The target is a DUF4268 domain-containing protein from Bacteroidota.

Target sequence: MYSKNEASLLKKEFWTAFGTYMKPIPSASGQFINWVNYKTGIKHLYFRADVTKRQASVSVEIVHSDNEERATLFEKLSMVQSLFAATTSGEWFWQPEVYDENGQPISRIIIVKENLNIFNKADWPGIISFLKEQLTGLDAFWILVKDSFEV

Starting nanobody, numbered sequentially rather than by an antibody scheme: QVQLVESGGGPVEAGGSLRLSCAASGRTFSIFAMAWFRQAPGKEREFLSVLLLSNGRTSIADSVKGRFTMSRDPAKITVYLQMNGLKPEDTAVYYCAAFRLPPGNSSRKRFEVLDWGQGTQVTVSS

Structure prediction before any mutation:
Amino acid sequence: MYSKNEASLLKKEFWTAFGTYMKPIPSASGQFINWVNYKTGIKHLYFRADVTKRQASVSVEIVHSDNEERATLFEKLSMVQSLFAATTSGEWFWQPEVYDENGQPISRIIIVKENLNIFNKADWPGIISFLKEQLTGLDAFWILVKDSFEV
Amino acid sequence: QVQLVESGGGPVEAGGSLRLSCAASGRTFSIFAMAWFRQAPGKEREFLSVLLLSNGRTSIADSVKGRFTMSRDPAKITVYLQMNGLKPEDTAVYYCAAFRLPPGNSSRKRFEVLDWGQGTQVTVSS
């Protein structure tokens, strides 16, 4: 397998390749954005793309120490779940409450594609295709609803 | 499906020690990790420690590091919280929780709660 340094460099190479691939693709807003580091504009609300040696995923995470604020934000997303489904594809898991390694509660909506390995370059086209499909769908959803989430 | 029973709480003088235990029963094969939390009156639930059942590795919150230790009984699904050097600010209801791995295993590990115990009161007098 790869050393710790080799694994880190390969991950960096992947994310650079993905960022380059996505660079000419505008948001549904018509603006050019950073797809690797997506900015939702809402505090505590994150869109994340991730790839491991076993899977790729795209997620919406709410990371907030105030449980009531977190649950309220998750409920607002749940109220527009049909619109979410209309603008995205695949089976997303809606997880009202999960915990990180430090016991912090997180609300999460996630889609996973199994059997993709970031350390296998032959998988990179499939990983990039999955991430593009899911991030552009999630962006289309977000552009439709984000004004209702702004304070 | 999973039942958790805490014990070992009670009154203790400042500087004293207590050992809490939490026994799991039912569908215990689904448990990936067990953890201790506490909740003082008027405060949010605070994470204290977690133990992974597969390898026994533990993590402990900085706020109690050096005073609290989490361990397990290797023969059964029971975890312990050894609390030494107790202070009045440790007064709280202490909860055990059992966790599974949810769908979506990413580089950011997430744990889904299977059950919370009913809690056990610890009261530290000054």

All structures and binding changes here are computational predictions, not experimental observations.

The first step is E112T, in the binder's CDR3, and honestly, the mutant looks like a big setback in predicted binding. E112 rests against target V98, and with threonine there the model finds no reliable way to dock the nanobody. The glutamate makes no salt bridge, so its reach may matter more than its charge, though one packing contact hardly explains so large a drop.

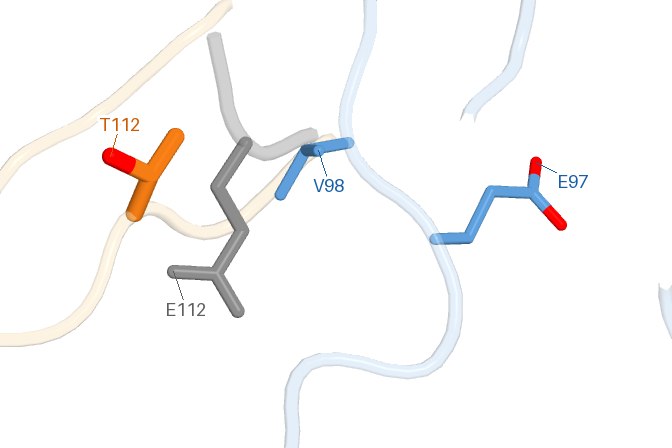
E112T overlaid on the earlier pose, with the old side chain in gray, the new one in orange, and target E97 and V98 in blue. Here and below, any dashes link polar atoms that lie close in one sampled model; the text counts only contacts that most of the models share.

With P103I, also in CDR3, the modelled interaction loses a great deal of strength against the running best, still the starting design. P103 sits against target F93, and its backbone hydrogen bonds to target Q95 and R108. The isoleucine variant has no convincing bound structure. Proline restricts the backbone, so it plausibly holds the loop in the shape those bonds need.

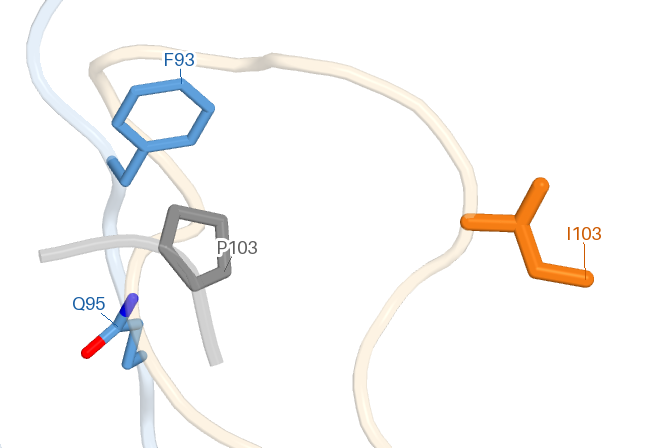
P103I overlaid on the earlier pose, beside target F93 and Q95.

F99Y is a large predicted loss for binding. Binder F99, in CDR3, lies against target Y99, and adding a single hydroxyl leaves the binding pose uncertain. My guess is that this spot cannot accommodate the extra length or polarity at the tip of the ring.

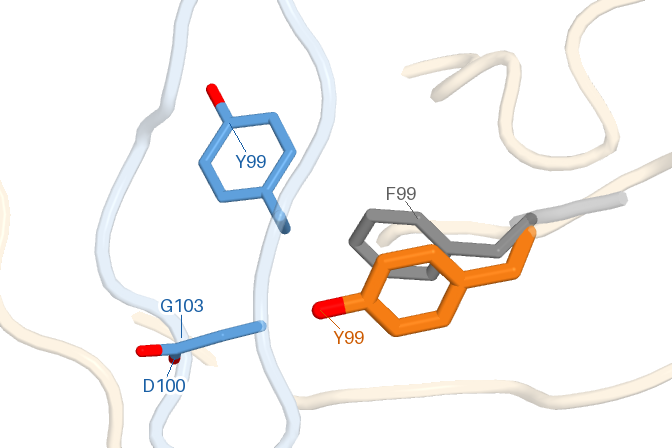
Binder F99Y overlaid on the earlier pose, with target Y99, D100 and G103.

At the same position, the F99M mutant looks like an improvement in the prediction, and it becomes the running best. Methionine keeps the contact with target Y99. Elsewhere, binder S59 gains a hydrogen bond to target N102, while framework F37 loses touch with target G103 and framework E44 comes near the like-charged target E68. Taken with the tyrosine result, this suggests that the site suits a nonpolar side chain that can adjust its shape, with no need for a ring.

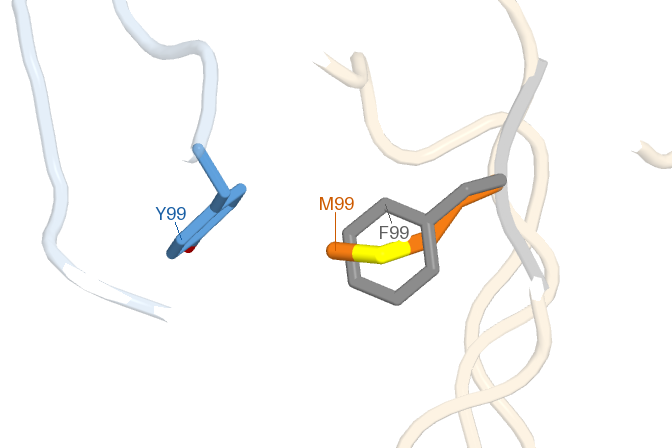
Binder F99M next to target Y99.

The interaction computed for the V50E variant is far weaker than that of the running best. V50, in CDR2, only grazes target E101, and the glutamate version cannot be placed with confidence. Repulsion is the likely reason, since the mutation puts a negative charge beside a stretch of target that carries both D100 and E101.

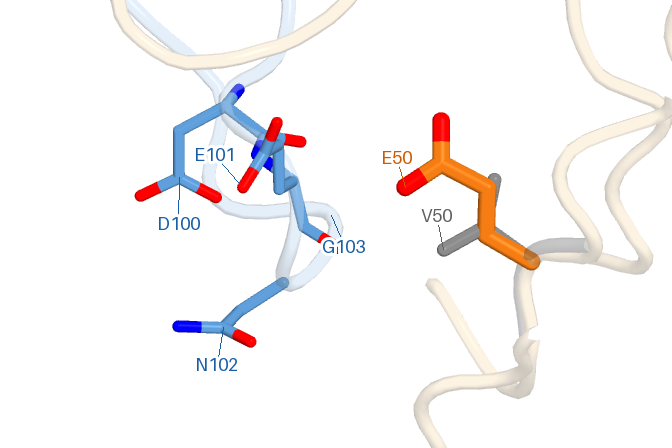
V50E overlaid on the earlier pose, facing target D100, E101, N102 and G103.

P102L, back in CDR3, is a predicted gain for binding and is carried forward with F99M. Leucine touches target V98 as the proline did, and may cover that nonpolar side chain better. CDR2 also shifts: binder V50 and L52 now meet target N102 and E101, respectively, and binder R57 replaces binder S59 in hydrogen bonding to N102. Framework E44 is no longer close to the acidic target D66 and E68. Any of these changes could contribute.

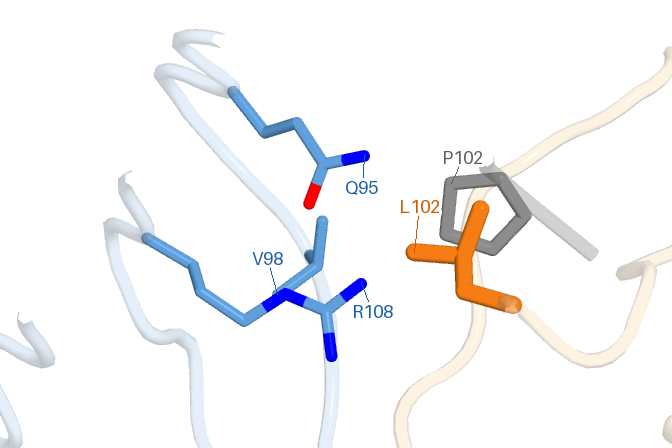
P102L among target Q95, V98 and R108.

Honestly, the K109Y mutant looks like a big step backward in predicted affinity. Both side chains at this CDR3 position lie against target E101, but only lysine complements its charge, which may be the main difference. Binder L52 also loses its contact with E101, and binder R57 its hydrogen bond to target N102. New contacts, including a salt bridge from binder R108 to target D50, apparently do not compensate.

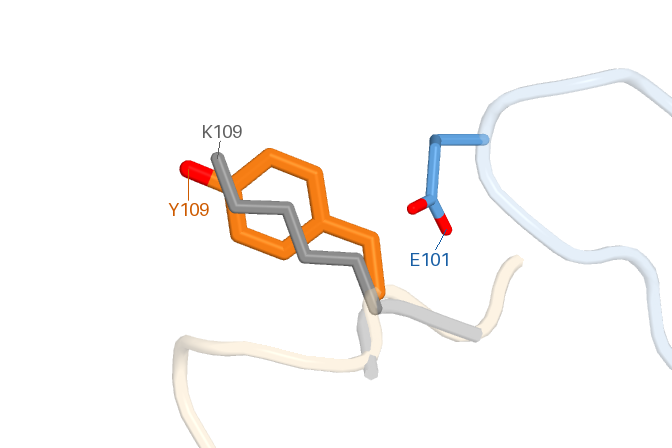
K109Y beside target E101.

The L52Q variant roughly keeps the predicted strength of the running best, and is not carried forward. In CDR2, leucine's packing against target E101 becomes a hydrogen bond from glutamine. Around target N102, binder V50 and R57 lose their contacts while binder S59 trades packing for a hydrogen bond. It looks like an even exchange, which is reasonable given that polar groups must give up water to bond with each other.

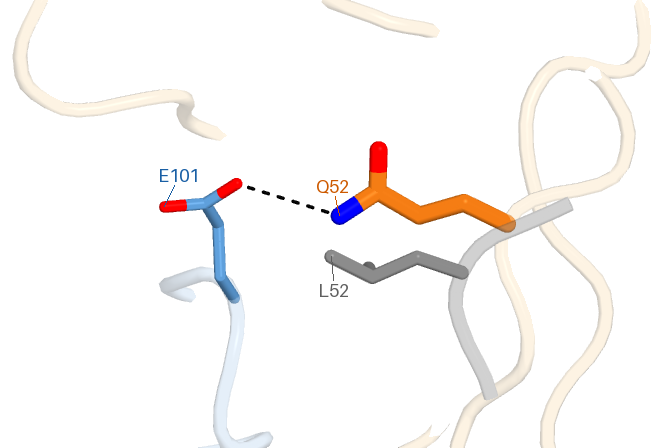
L52Q beside target E101.

R110N is a heavy loss for binding in the model. Binder R110, in CDR3, forms a salt bridge with target E61 and stretches along target V98, I106 and R108, although it also sits near the positive target R48. With asparagine, no trustworthy pose emerges. A short polar side chain gives up both the charge and the long packing surface, and this step alone cannot say which matters more.

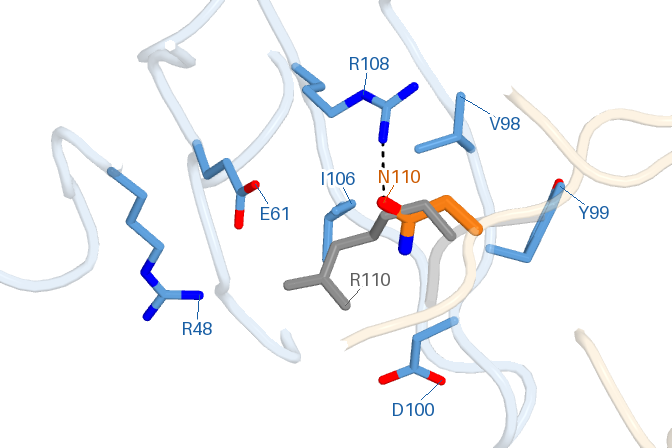
R110N with target R48, E61, V98, I106 and R108.

Next door, the F111R mutant looks far worse in the prediction. F111 pairs its backbone with that of target Y99, a strand residue, and lays its side chain against target D100 and E101. Arginine might seem a natural partner for those acids, yet the model can no longer settle on a complex. The phenyl ring may provide a shape that keeps the backbone pairing in place.

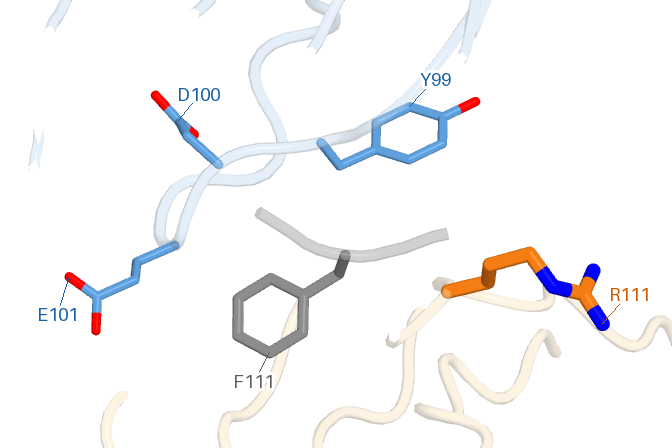
F111R overlaid on the earlier pose, along target Y99, D100 and E101.

The modelled interaction of the S106G variant gains strength over the running best, so this CDR3 mutation joins F99M and P102L. Serine's backbone hydrogen bond to target D50 goes, and glycine only brushes target D50 and T52. The new contacts appear at neighboring binder N105, which gains a backbone hydrogen bond to target S57 and further hydrogen bonds to target S59 and E61. Glycine's backbone freedom probably lets the loop turn so that N105 can reach these polar strand residues.

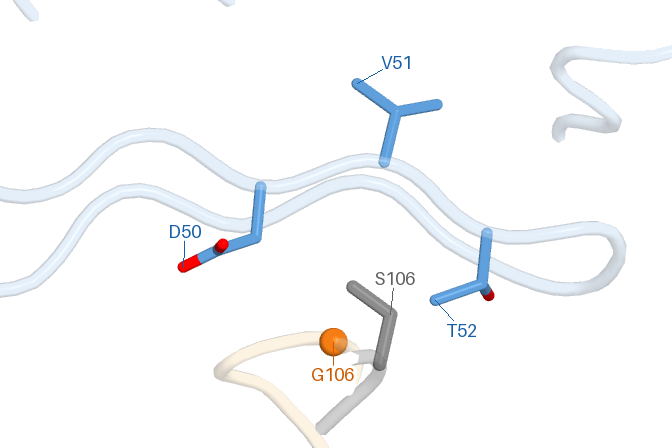
S106G near target D50, V51 and T52.

R110I is predicted to be about binding-neutral, and the running best keeps its arginine. Isoleucine loses the salt bridge to target E61 and the contact with target I106, but still lies against target V98 and R108 and adds D100. Meanwhile, binder R108 picks up E61 and binder R57 forms a salt bridge with target E101, although some CDR2 packing is lost. Set beside the asparagine result, this suggests that nonpolar bulk at position 110 can be enough when another arginine covers E61.

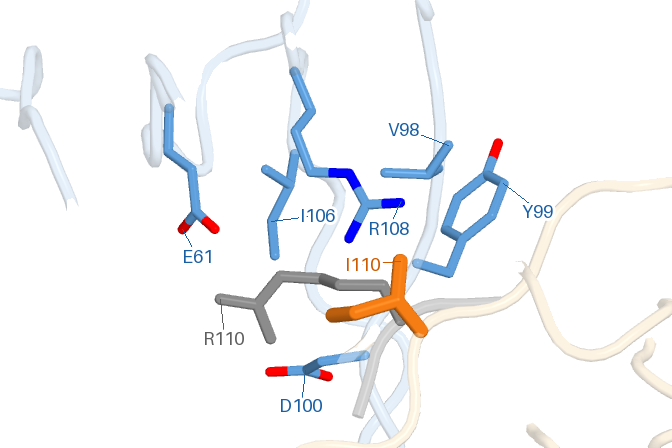
Binder R110I with target E61, V98, D100, I106 and R108.

Honestly, the F111H mutant looks like a major setback for computed binding. The running best has the backbone bond to target Y99 and the packing against target D100 and E101, whereas the histidine variant yields no dependable pose. Histidine is aromatic but smaller and more polar. Since arginine fares badly too, phenylalanine's hydrophobic bulk seems to be what counts.

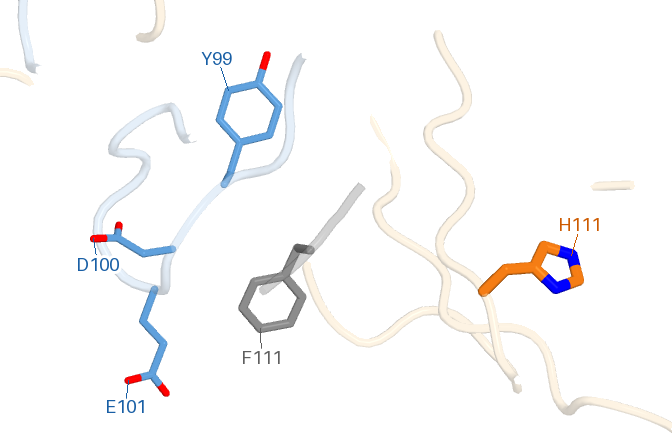
F111H overlaid on the earlier pose, along target Y99, D100 and E101.

The G104A variant loses predicted strength against the running best. This CDR3 position keeps its backbone hydrogen bond to target Q55, but binder N105 loses its own to target S57. The added methyl may crowd the turn or restrict its backbone enough to shift the neighbor.

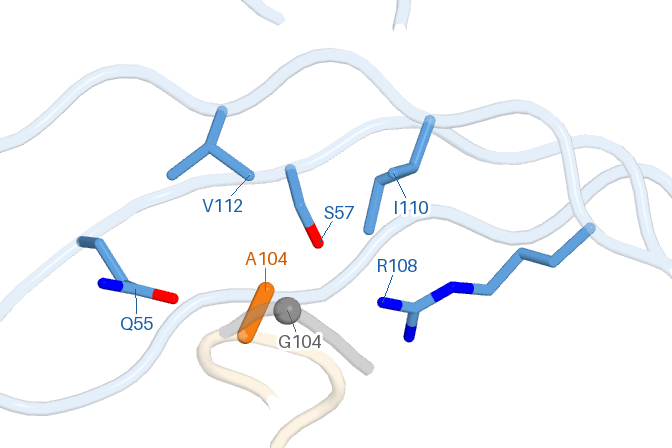
G104A with target Q55, S57, R108, I110 and V112.

N105F is a large loss for modelled binding. In the running best, this CDR3 asparagine hydrogen bonds to target S59, E61 and R108, and through its backbone to target S57. Phenylalanine is left with just a backbone bond to target Q55. An amide can both donate and accept hydrogen bonds, which likely suits this polar patch far better than a bulky, greasy ring.

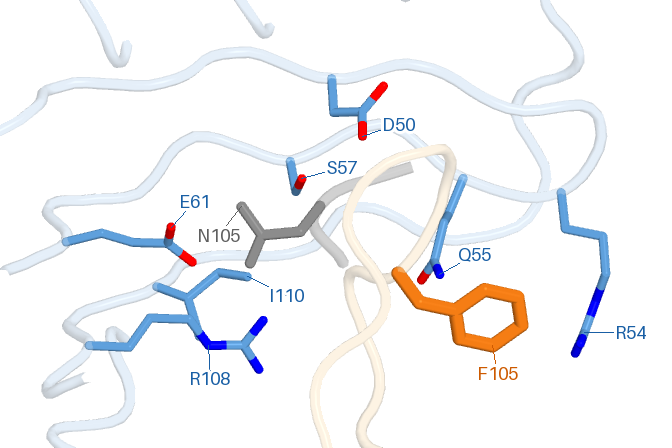
N105F with target Q55, S57, E61 and R108.

The binder's R108F mutant, also in CDR3, looks like a big step backward in the prediction. Phenylalanine keeps the contact with target R48 and removes the pairing of like charges there, but it gives up the salt bridge to target D50. Binder N105 also loses its bonds to target S57, S59 and E61, while binder S107 gains a backbone bond to D50. I would infer that the salt bridge helps anchor this part of the loop and is worth the nearby repulsion.

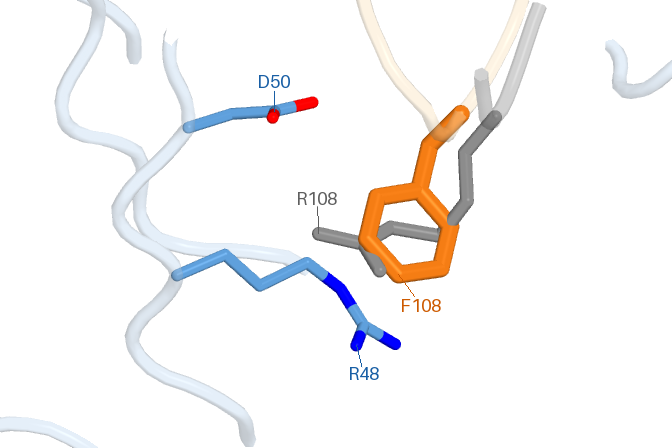
Binder R108F beside target R48 and D50.

With R110V, the computed interaction loses strength against the running best. Valine still touches target V98 and R108, but lacks arginine's contacts with target E61 and I106 and isoleucine's with target D100. Binder R108 again takes up E61, this time letting go of target D50 and R48. The smaller packing surface and that lost anchor may explain why valine falls short where isoleucine holds level.

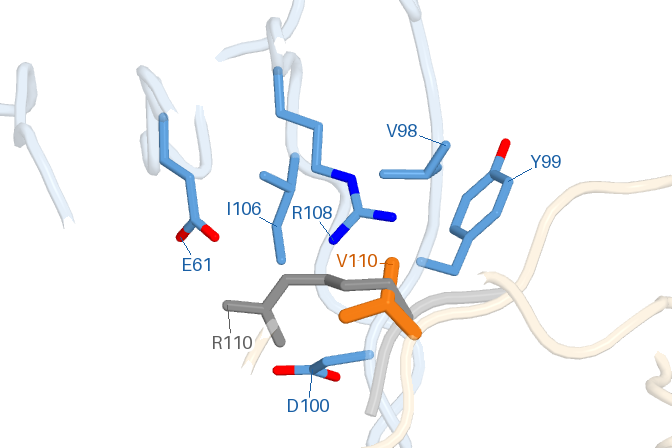
R110V with target E61, V98, D100, I106 and R108.

The best design overall carries F99M, P102L and S106G. It is predicted to bind far better than the starting nanobody, and its interface is modelled with confidence.

Final sequence: QVQLVESGGGPVEAGGSLRLSCAASGRTFSIFAMAWFRQAPGKEREFLSVLLLSNGRTSIADSVKGRFTMSRDPAKITVYLQMNGLKPEDTAVYYCAAMRLLPGNGSRKRFEVLDWGQGTQVTVSS

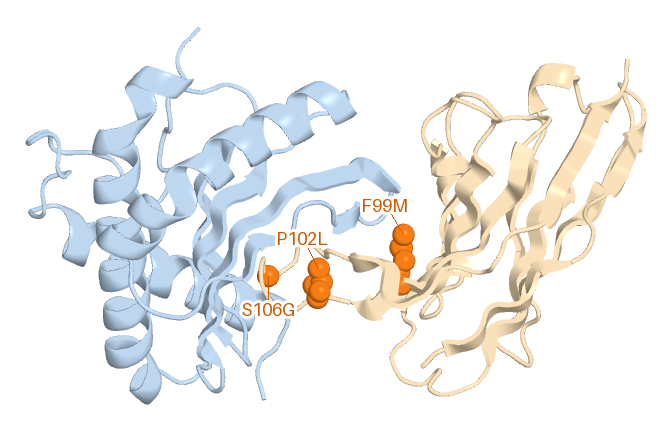
The final complex, with the target in pale blue, the binder in pale orange, and F99M, P102L and S106G as orange spheres.

For this target, the predictions favor an interface carried by CDR3, with nonpolar side chains along the target's V98 to E101 stretch. On the binder, that means methionine at 99 against target Y99, leucine at 102 against target V98, and phenylalanine at 111, where the two backbones pair. Position 110 seems to need a substantial packing surface: arginine and isoleucine do about equally well, valine worse and asparagine far worse. Framework F37 and F47 and CDR2 V50, L52 and S59 add contacts around target Y99 and the loop that follows it, with glutamine tolerated at 52.

On the polar side, the predictions favor binder N105 bonding to target S57, S59, E61 and R108, apparently positioned by proline at 103 and glycines at 104 and 106. They also favor positive side chains facing the target's acids, with binder R108 on D50 and binder K109 on E101.

The changes they disfavor in the binder are an acid at 50, tyrosine at 99, polar replacements for F111, and aromatic rings in place of N105, R108 or K109. P103, G104 and E112 also look best left alone, though each was tested with only one substitute.